Target: Core-binding (CB) domain-containing protein, from Eubacteriales: MSNLYEKMKFEMELRGYSQNTKKHYLNHVRLLERFCNKPLEQILSDEIKQYLHHRIKKGVSYSNIDISCNAFKVMFNSVLKRNWSDDIIIRPKY
Starting antibody Fv, heavy chain (HC) then light chain (LC), each numbered sequentially: VH: EVQLVESGGGLVQPGGSLRLSCAASGFTLDDFWIHWVRQAPGKGLEWVASINPDSGLTYYADSVKGRFTISADTSKNTAYLQMNSLRAEDTAVYYCARTSEDLEIPNVLEYWGQGTLVTVSS VL: DIQMTQSPSSLSASVGDRVTITCRASQSVSSYLAWYQQKPGKAPKLLIYSASSLQSGVPSRFSGSRSGTDFTLTISSLQPEDFATYYCQQYYSKPYTFGEGTKVEIK

Predicted starting complex, target first:
Amino acid sequence: MSNLYEKMKFEMELRGYSQNTKKHYLNHVRLLERFCNKPLEQILSDEIKQYLHHRIKKGVSYSNIDISCNAFKVMFNSVLKRNWSDDIIIRPKY
Amino acid sequence: EVQLVESGGGLVQPGGSLRLSCAASGFTLDDFWIHWVRQAPGKGLEWVASINPDSGLTYYADSVKGRFTISADTSKNTAYLQMNSLRAEDTAVYYCARTSEDLEIPNVLEYWGQGTLVTVSS
Amino acid sequence: DIQMTQSPSSLSASVGDRVTITCRASQSVSSYLAWYQQKPGKAPKLLIYSASSLQSGVPSRFSGSRSGTDFTLTISSLQPEDFATYYCQQYYSKPYTFGEGTKVEIK
């Protein structure tokens, strides 16, 4: 597991996330990395928007999208220190 | 078993066109990135183009931009490289390669076909 | 673009020798570095990923290491089947780039 994913796991443990939540958050970030075909540290906020839009167009549930957004905030804000606001990682409204 | 089989290579004159195919079996094409990597005779490896068949996202090397188009037909589980305005320096064995299924290394080129030769000569 | 400078271009060695091949990146690629083995007429075969992780099915005599932008492939005891050309490849950023290759020949 790369150093970034170990750091993400550590951050989630500090927050007291359940084992199931940690597993799902890590998986959501790995799927983003595959989608973009580039390292996490090179992924831009517009690319995250493109990924989320693609998943919405494929019919992914809003609750699954919310999990993605929460997972991305841990990786990009807490680990990578990007300090992205909710305006940068836009969630679909119910 | 994951397999990638390239076809469509041959002899072509400068300025001509060829379409290469990369037929995939043992996996669903739209789950993975497909890359084309070429190797000129007696030379090293050069990355050419990449596609995400699910999203349609693509990347190209500067040496082929505007001349080559990577595409995929998920119904045929096949990726393509349309090569136009061919030049002598495009002469190479063309490999298609797929990324790893291990999500810890999603961008590594783990599976390779055996290649198809393209010769661009007068 | 990130250039990968690989050395030596060729080497001659005997069975049982320790072989070291180096690759230098023109800028940081983090640990996004792979090593491939290629035999004549065959496609490249992945040996090492993430600079130092051994691909499944690859013998433990192969190892990789990183020091900053310098990367090393080591074969601890060369076997007859290891005579081939070796390439490093960065997959940190597009365009993906390969080293020029190191041909390992029988002495």

Every structure here is modelled, and every verdict on binding rests on a computed score for the interface, not on a measurement.

## Candidate 1: HC 106, HC 107 and LC 92

The starting design is the first incumbent. HC Pro106Leu and HC Asn107Ser fall in CDR-H3, where Pro106 packs on the target's Glu33 and Arg34, and Asn107 packs on and hydrogen-bonds to its Asn37. LC Tyr92Trp falls in CDR-L3, where Tyr92 packs on target Pro39, Glu41 and Gln42 and also makes a backbone hydrogen bond to Gln42. Does this trio improve the fit?

Prediction: The combination is predicted to be severely harmful, and the incumbent stays. The model finds no dependable placement for the antibody, so no new contacts can be read, and nothing shows which replacement is to blame.

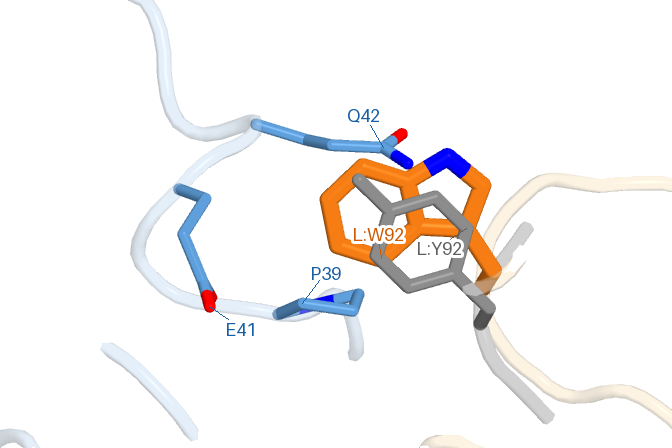
LC Tyr92Trp near target Pro39, Glu41 and Gln42, with the old side chain in gray, the new one in orange and the target's residues in blue. Here and below, any dashes link polar atoms that lie close in one sampled model; some don't hold up in repeat predictions, and the text doesn't count them.

## Candidate 2: HC 103, LC 32 and LC 92

HC Leu103Arg changes a CDR-H3 residue that packs on the target's Arg30, Leu31 and Arg34. LC Tyr32His, in CDR-L1, replaces a ring resting on target Pro39, and LC Tyr92Ala removes the CDR-L3 ring described above. Can the interface absorb all three?

Prediction: Predicted binding is far weaker, so the incumbent is kept. Again the model settles on no reliable pose. One plausible factor is charge: Arg103 would bring a positive group towards two target arginines. The light-chain replacements may matter as much.

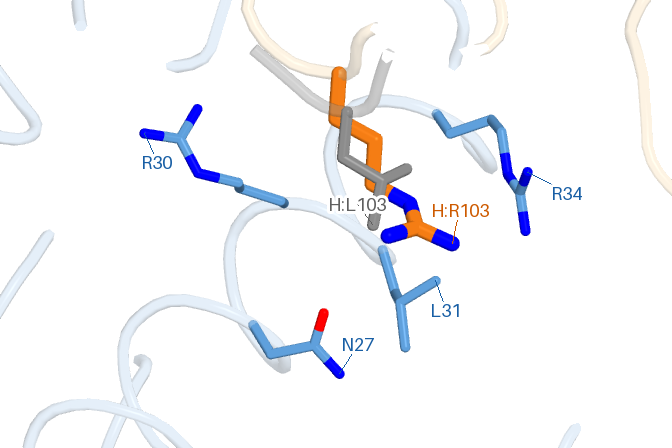
HC Leu103Arg, laid onto the earlier design's pose, with target Asn27, Arg30, Leu31 and Arg34.

## Candidate 3: HC 59

HC Tyr59Arg stands alone. Tyr59, in CDR-H2, uses its side chain to hydrogen-bond to the backbone of target Cys36. Can arginine take over?

Prediction: The replacement is predicted to be harmful, and the incumbent remains. Arg59 holds no steady contact with the target. Elsewhere, HC Glu104 no longer packs on target Arg30, nor LC Tyr92 on target Glu41. The likely reason is simple: the tyrosine's hydrogen bond goes and nothing replaces it.

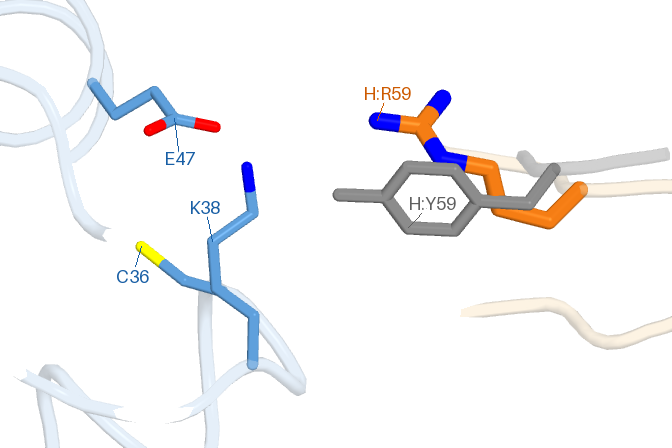
HC Tyr59Arg with target Cys36, Lys38 and Glu47.

## Candidate 4: LC 32

LC Tyr32Arg swaps the CDR-L1 ring that packs on target Pro39 for a long, positively charged side chain. What does the exchange bring?

Prediction: It is predicted to be tolerated, with binding about level, so the incumbent is not replaced. Arg32 forms a salt bridge with target Glu33, and LC Tyr92 gains a hydrogen bond to target Glu41. Against that, HC Trp33 loses its bond to the backbone of target Phe35, HC Leu57 its packing on Phe35, and HC Pro106 its packing on Arg34. The attraction of opposite charges probably offsets these losses.

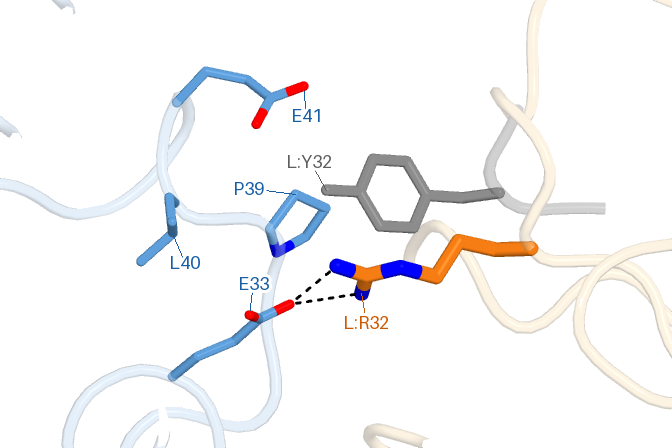
LC Tyr32Arg with target Glu33, Pro39, Leu40 and Glu41.

## Candidate 5: HC 59, LC 92 and LC 94

HC Tyr59Arg returns, now with LC Tyr92Phe and LC Lys94Tyr. In the incumbent, Tyr59 bonds to the backbone of target Cys36, Tyr92 touches Pro39, Glu41 and Gln42, and Lys94, also in CDR-L3, hydrogen-bonds to both the backbone and side chain of target Asn37. Does company change arginine's prospects?

Prediction: This candidate is predicted to be advantageous and becomes the incumbent. Arg59 now bonds to the Cys36 backbone, despite lying near the like-charged Lys38. Phe92 packs only on Gln42, while Tyr94 keeps both kinds of bond to Asn37. HC His35 gains a bond to Asn37; HC Asn107 gives up its own there but reaches Glu33 and the Lys38 backbone. The gain may reflect this wider set of polar contacts, though it belongs to the trio.

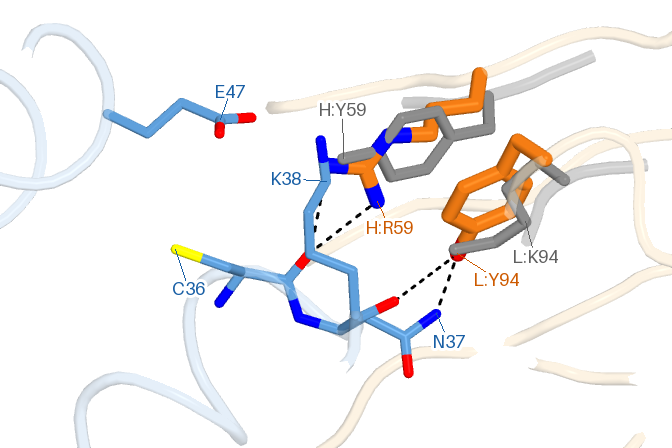
HC Tyr59Arg and LC Lys94Tyr with target Cys36, Asn37, Lys38 and Glu47.

## Candidate 6: HC 59, HC 106 and LC 92

HC Arg59Tyr and LC Phe92Tyr restore two starting residues, and HC Pro106Thr is new. Arg59 bonds to the backbone of target Cys36, Phe92 packs on target Gln42, and Pro106 packs on target Glu33 and Arg34. Is stepping back safe?

Prediction: Predicted binding is much weaker, and the incumbent holds. There is no trustworthy pose to examine. The contacts leave this unexplained, since Tyr59 and Tyr92 both serve in the starting design.

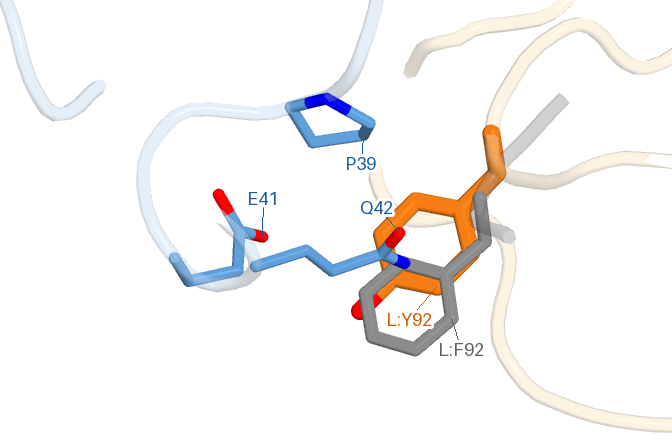
LC Phe92Tyr with target Pro39, Glu41 and Gln42.

## Candidate 7: HC 31, HC 33 and HC 57

HC Asp31Asn and HC Trp33Phe lie in CDR-H1, HC Leu57Asp in CDR-H2. Asp31 has only marginal contact with target Arg34. Trp33 hydrogen-bonds to the backbone of Arg34 and Phe35 and packs on Phe35, Cys36 and Asn37, while Leu57 packs on Phe35. Is a smaller ring enough?

Prediction: The set is predicted to destabilize the complex, and the incumbent stands. Phe33 still packs on Cys36 and Asn37, but its contacts with Arg34 and Phe35 vanish. Asp57 finds no steady partner, and Asn31 remains marginal. HC Asp54 gains packing on target His54, while HC Glu104 loses target Arg30. A likely contributor is that phenylalanine's side chain, unlike tryptophan's, cannot hydrogen-bond.

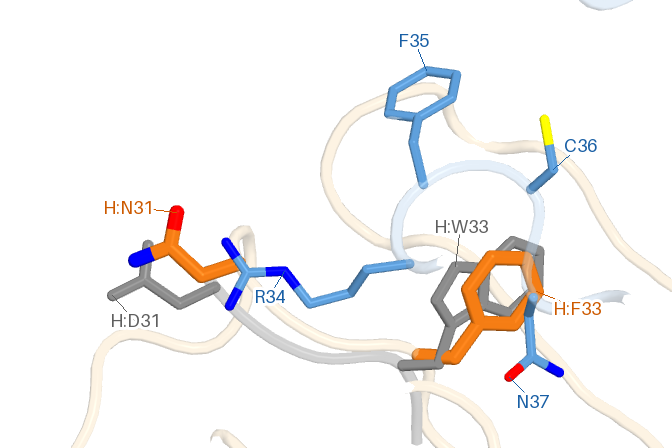
HC Trp33Phe and HC Asp31Asn with target Arg34, Phe35, Cys36 and Asn37.

## Candidate 8: HC 105, HC 106 and LC 32

HC Ile105Phe enlarges a CDR-H3 residue at the fringe of target Met1. HC Pro106Gln replaces the proline packed on Glu33 and Arg34. LC Tyr32Phe removes a hydroxyl from a residue that now packs on target Pro39 and Glu41 and hydrogen-bonds to Glu41. Does the trio help?

Prediction: It is predicted to be badly damaging, so the incumbent carries on. No pose is reliable enough to show new contacts. Losing the hydroxyl that can bond to Glu41 may contribute, but the three effects cannot be separated.

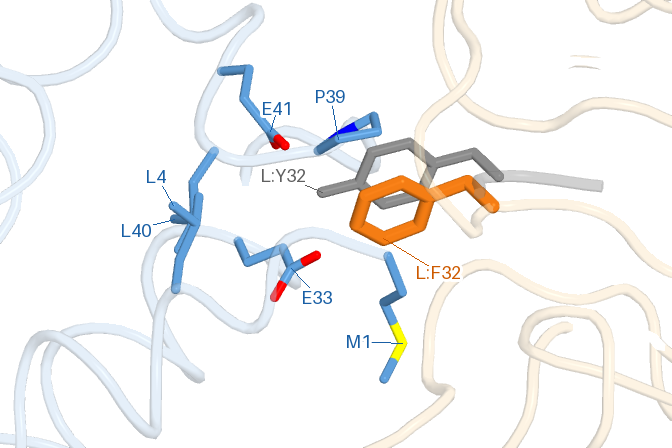
LC Tyr32Phe with target Met1, Leu4, Glu33, Pro39, Leu40 and Glu41.

## Candidate 9: HC 100, HC 106 and LC 96

HC Pro106Gln appears again, with different partners. HC Ser100Gly changes a CDR-H3 residue without steady target contact, and LC Tyr96Phe changes a CDR-L3 residue that hydrogen-bonds to the backbone of target Asn37. Does glutamine fare differently here?

Prediction: Predicted binding is stronger, and this candidate is the new incumbent. Gln106 bonds to the backbone of target Arg30 and to Glu33, and still packs on Arg34. Phe96 keeps only a slight touch on Asn37, and Gly100 none. HC Asp31 gains a backbone hydrogen bond to Arg34. HC Leu103 adds packing on target Tyr5 but leaves Leu31 and Arg34, and HC Leu57 leaves Phe35. Glutamine's polar side chain probably suits this charged patch, although its partners share the result.

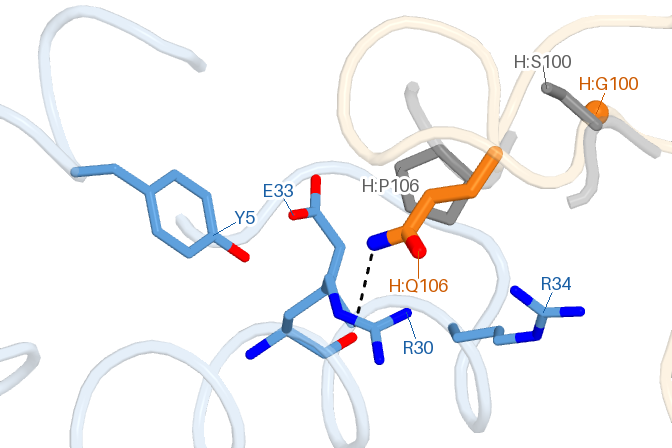
HC Pro106Gln and HC Ser100Gly with target Tyr5, Arg30, Glu33 and Arg34.

## Candidate 10: HC 54

HC Asp54Glu lengthens a CDR-H2 acid that hydrogen-bonds to target His54 and forms a salt bridge with target Lys58. Does the extra length matter?

Prediction: The replacement is predicted to be harmless, no better and no worse in any clear way, and the incumbent is retained. Glu54 keeps both contacts, while HC Gln106 loses its bond to the Arg30 backbone. The shared negative charge probably explains the near-equivalence.

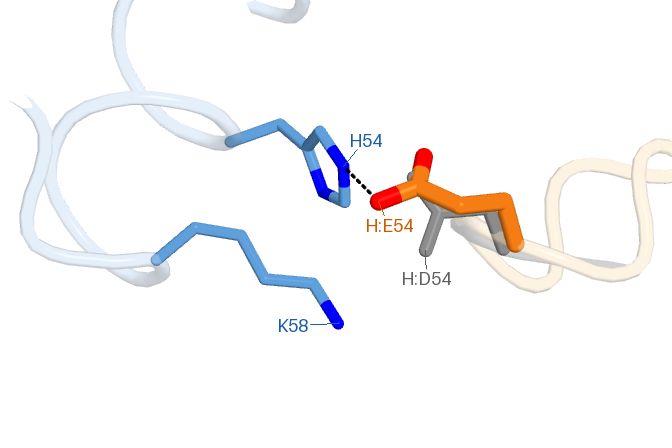
HC Asp54Glu with target His54 and Lys58.

## Candidate 11: HC 52, HC 106 and LC 91

HC Asn52Phe alters a CDR-H2 side chain that hydrogen-bonds to the backbone of target Phe35. HC Gln106Arg replaces the glutamine that touches Arg30, Glu33 and Arg34, and LC Tyr91Leu changes a CDR-L3 residue at the edge of target Pro39. Will the complex hold?

Prediction: The trio is predicted to destabilize the complex greatly, and the incumbent survives. The model offers no dependable pose. Phenylalanine's side chain cannot make Asn52's hydrogen bond, which may be part of the cause.

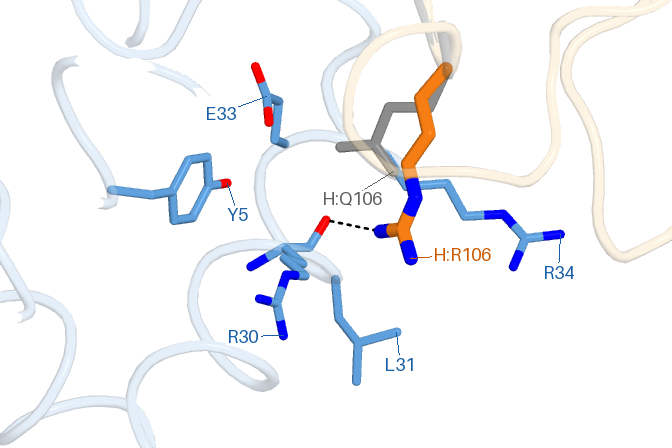
HC Gln106Arg with target Tyr5, Arg30, Leu31, Glu33 and Arg34.

## Candidate 12: HC 106, HC 107 and LC 94

HC Gln106Pro and LC Tyr94Lys restore starting residues; HC Asn107Pro is new. Gln106 touches target Arg30, Glu33 and Arg34. Asn107 hydrogen-bonds to Glu33 and Asn37 and packs on Asn37 and Lys38, while Tyr94 bonds to Asn37. Can adjacent prolines work here?

Prediction: Predicted binding is far weaker, leaving the incumbent in place. No new contacts can be read with confidence. Proline's rigidity at 107 may suit this loop poorly, but that remains a guess about one of three changes.

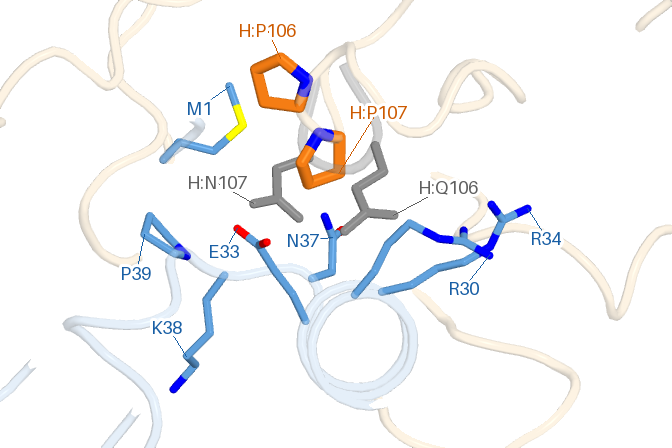
HC Asn107Pro and HC Gln106Pro, laid onto the earlier design's pose, with target Met1, Arg30, Glu33, Arg34, Asn37, Lys38 and Pro39.

## Candidate 13: HC 107

HC Asn107Leu is tested alone. It gives up a polar side chain that bonds to target Glu33 and Asn37 and packs on Asn37 and Lys38. Is a greasy side chain a fair trade?

Prediction: The replacement is predicted to be helpful and is carried forward as the incumbent. Leu107 packs on Glu33, Asn37, Lys38 and Pro39. Broader nonpolar packing, now including Pro39, probably outweighs the lost hydrogen bonds. With no other change present, the predicted gain belongs to this replacement.

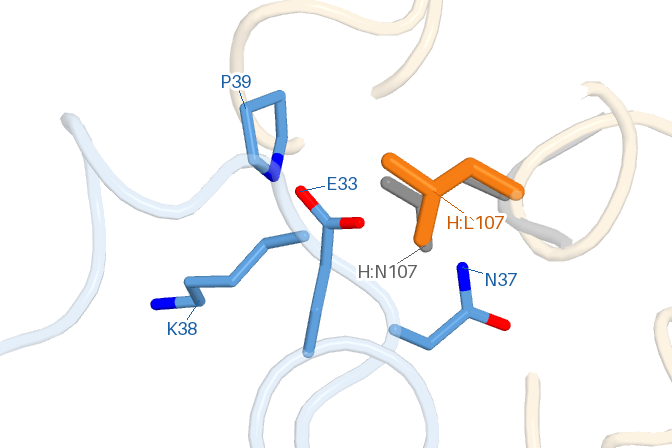
HC Asn107Leu with target Glu33, Asn37, Lys38 and Pro39.

## Candidate 14: HC 99, HC 107 and LC 93

HC Thr99Asn and LC Ser93Pro change CDR-H3 and CDR-L3 residues with marginal contact to target Asn37 and Gln42 respectively. HC Leu107Val trims the leucine packed on Glu33, Asn37, Lys38 and Pro39. Does a slimmer side chain suffice?

Prediction: The set is predicted to be severely damaging, and the incumbent stays. Val107 reaches only Asn37 and Lys38, as its smaller size would suggest. Asn99 gains a bond to Asn37, Pro93 stays marginal, and HC His35 loses its Asn37 bond. HC Leu57 regains Phe35, and LC Phe92 adds Pro39 and Glu41. These mixed changes do not fully explain so large a drop.

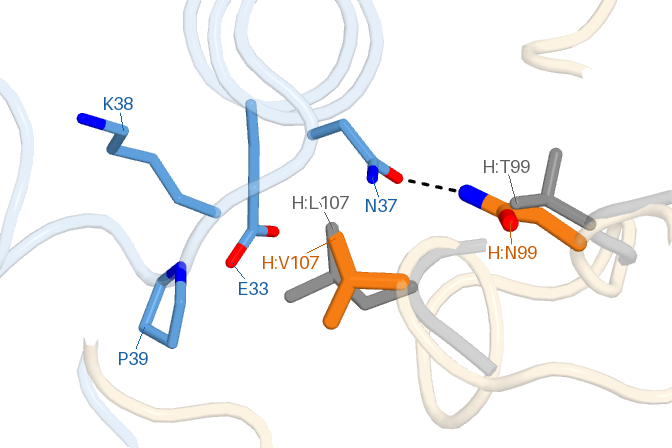
HC Leu107Val and HC Thr99Asn with target Glu33, Asn37, Lys38 and Pro39.

## Candidate 15: HC 59, HC 106 and LC 96

HC Arg59Tyr replaces a residue that bonds to the Cys36 backbone and now forms a salt bridge with target Glu47, though Lys38 is near. HC Gln106Ser shortens the side chain touching Arg30, Glu33 and Arg34. LC Phe96Tyr restores a hydroxyl beside Asn37. Do these balance out?

Prediction: Predicted binding is weaker, and the incumbent is unchanged. Tyr59 keeps the Cys36 bond and packs on Lys38 but loses the salt bridge. Ser106 retains only packing on Arg34, while Tyr96 recovers a bond to the Asn37 backbone. LC Phe92 gains Glu41, and HC Leu103 loses Tyr5. Serine's shorter reach is a likely contributor.

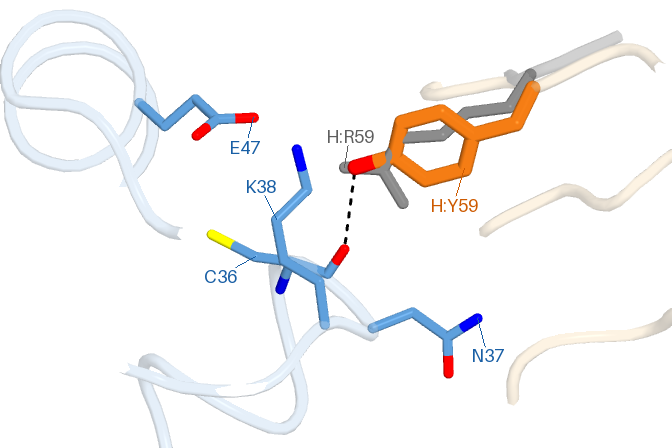
HC Arg59Tyr with target Cys36, Asn37, Lys38 and Glu47.

## Candidate 16: HC 33, HC 106 and LC 32

HC Trp33Ser removes the ring that contacts target Arg34, Phe35, Cys36 and Asn37. HC Gln106Arg recurs, and LC Tyr32Met replaces the tyrosine that packs on Pro39 and Glu41 and bonds to Glu41. Can the rest of the interface compensate?

Prediction: The combination is predicted to be profoundly harmful, and the incumbent remains. No credible pose emerges. Serine cannot supply tryptophan's broad aromatic surface, a probable but unisolated cause.

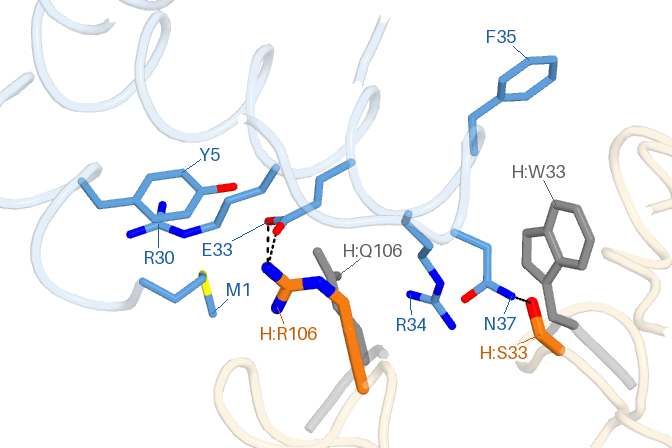
HC Gln106Arg and HC Trp33Ser with target Met1, Tyr5, Arg30, Glu33, Arg34, Phe35 and Asn37.

## The overall best

Candidate 13 is the best of the series, with far stronger predicted binding than the starting design. It carries HC Tyr59Arg, Ser100Gly, Pro106Gln and Asn107Leu, and LC Tyr92Phe, Lys94Tyr and Tyr96Phe.

Final design, HC then LC: VH: EVQLVESGGGLVQPGGSLRLSCAASGFTLDDFWIHWVRQAPGKGLEWVASINPDSGLTRYADSVKGRFTISADTSKNTAYLQMNSLRAEDTAVYYCARTGEDLEIQLVLEYWGQGTLVTVSS VL: DIQMTQSPSSLSASVGDRVTITCRASQSVSSYLAWYQQKPGKAPKLLIYSASSLQSGVPSRFSGSRSGTDFTLTISSLQPEDFATYYCQQYFSYPFTFGEGTKVEIK

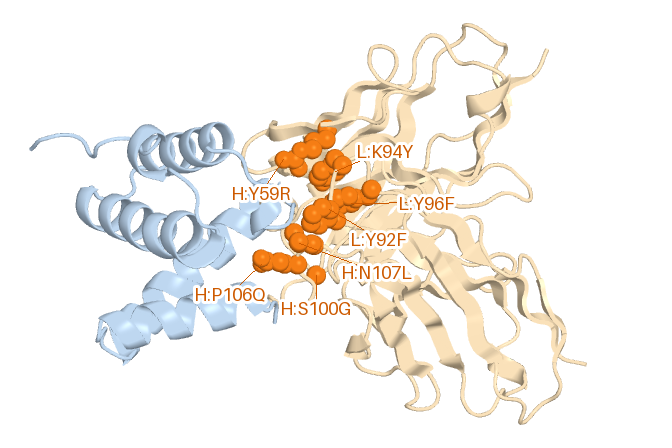
The whole final complex, with the target in pale blue, the binder in pale orange and the side chains that differ from the start as orange spheres.

## What this target wants from a binder

The predictions favor a heavy chain that grips the target's 34–37 stretch. HC Trp33 supplies aromatic packing and hydrogen bonds, and both substitutes tried there sit in losing sets. HC Asn52 adds a polar contact to the Phe35 backbone. HC 54 wants an acid for His54 and Lys58, with aspartate and glutamate nearly equivalent.

In CDR-H3, position 107 favors leucine, the clearest lesson because it is tested alone; serine, proline and valine appear only in losing combinations. Position 106 seems to suit glutamine, but only with the right partners, and arginine there loses in both its sets. Position 103 suits a nonpolar side chain, and a positive charge near Arg30 and Arg34 looks risky.

HC 59 depends on context: arginine hurts alone at the start, yet belongs to the best design, where it meets Cys36 and Glu47. On the light chain, tyrosine at 32 serves Pro39 and Glu41, with arginine tolerated in the starting design. An aromatic residue at 92 and tyrosine at 94 also belong to the best design, though neither is tested alone.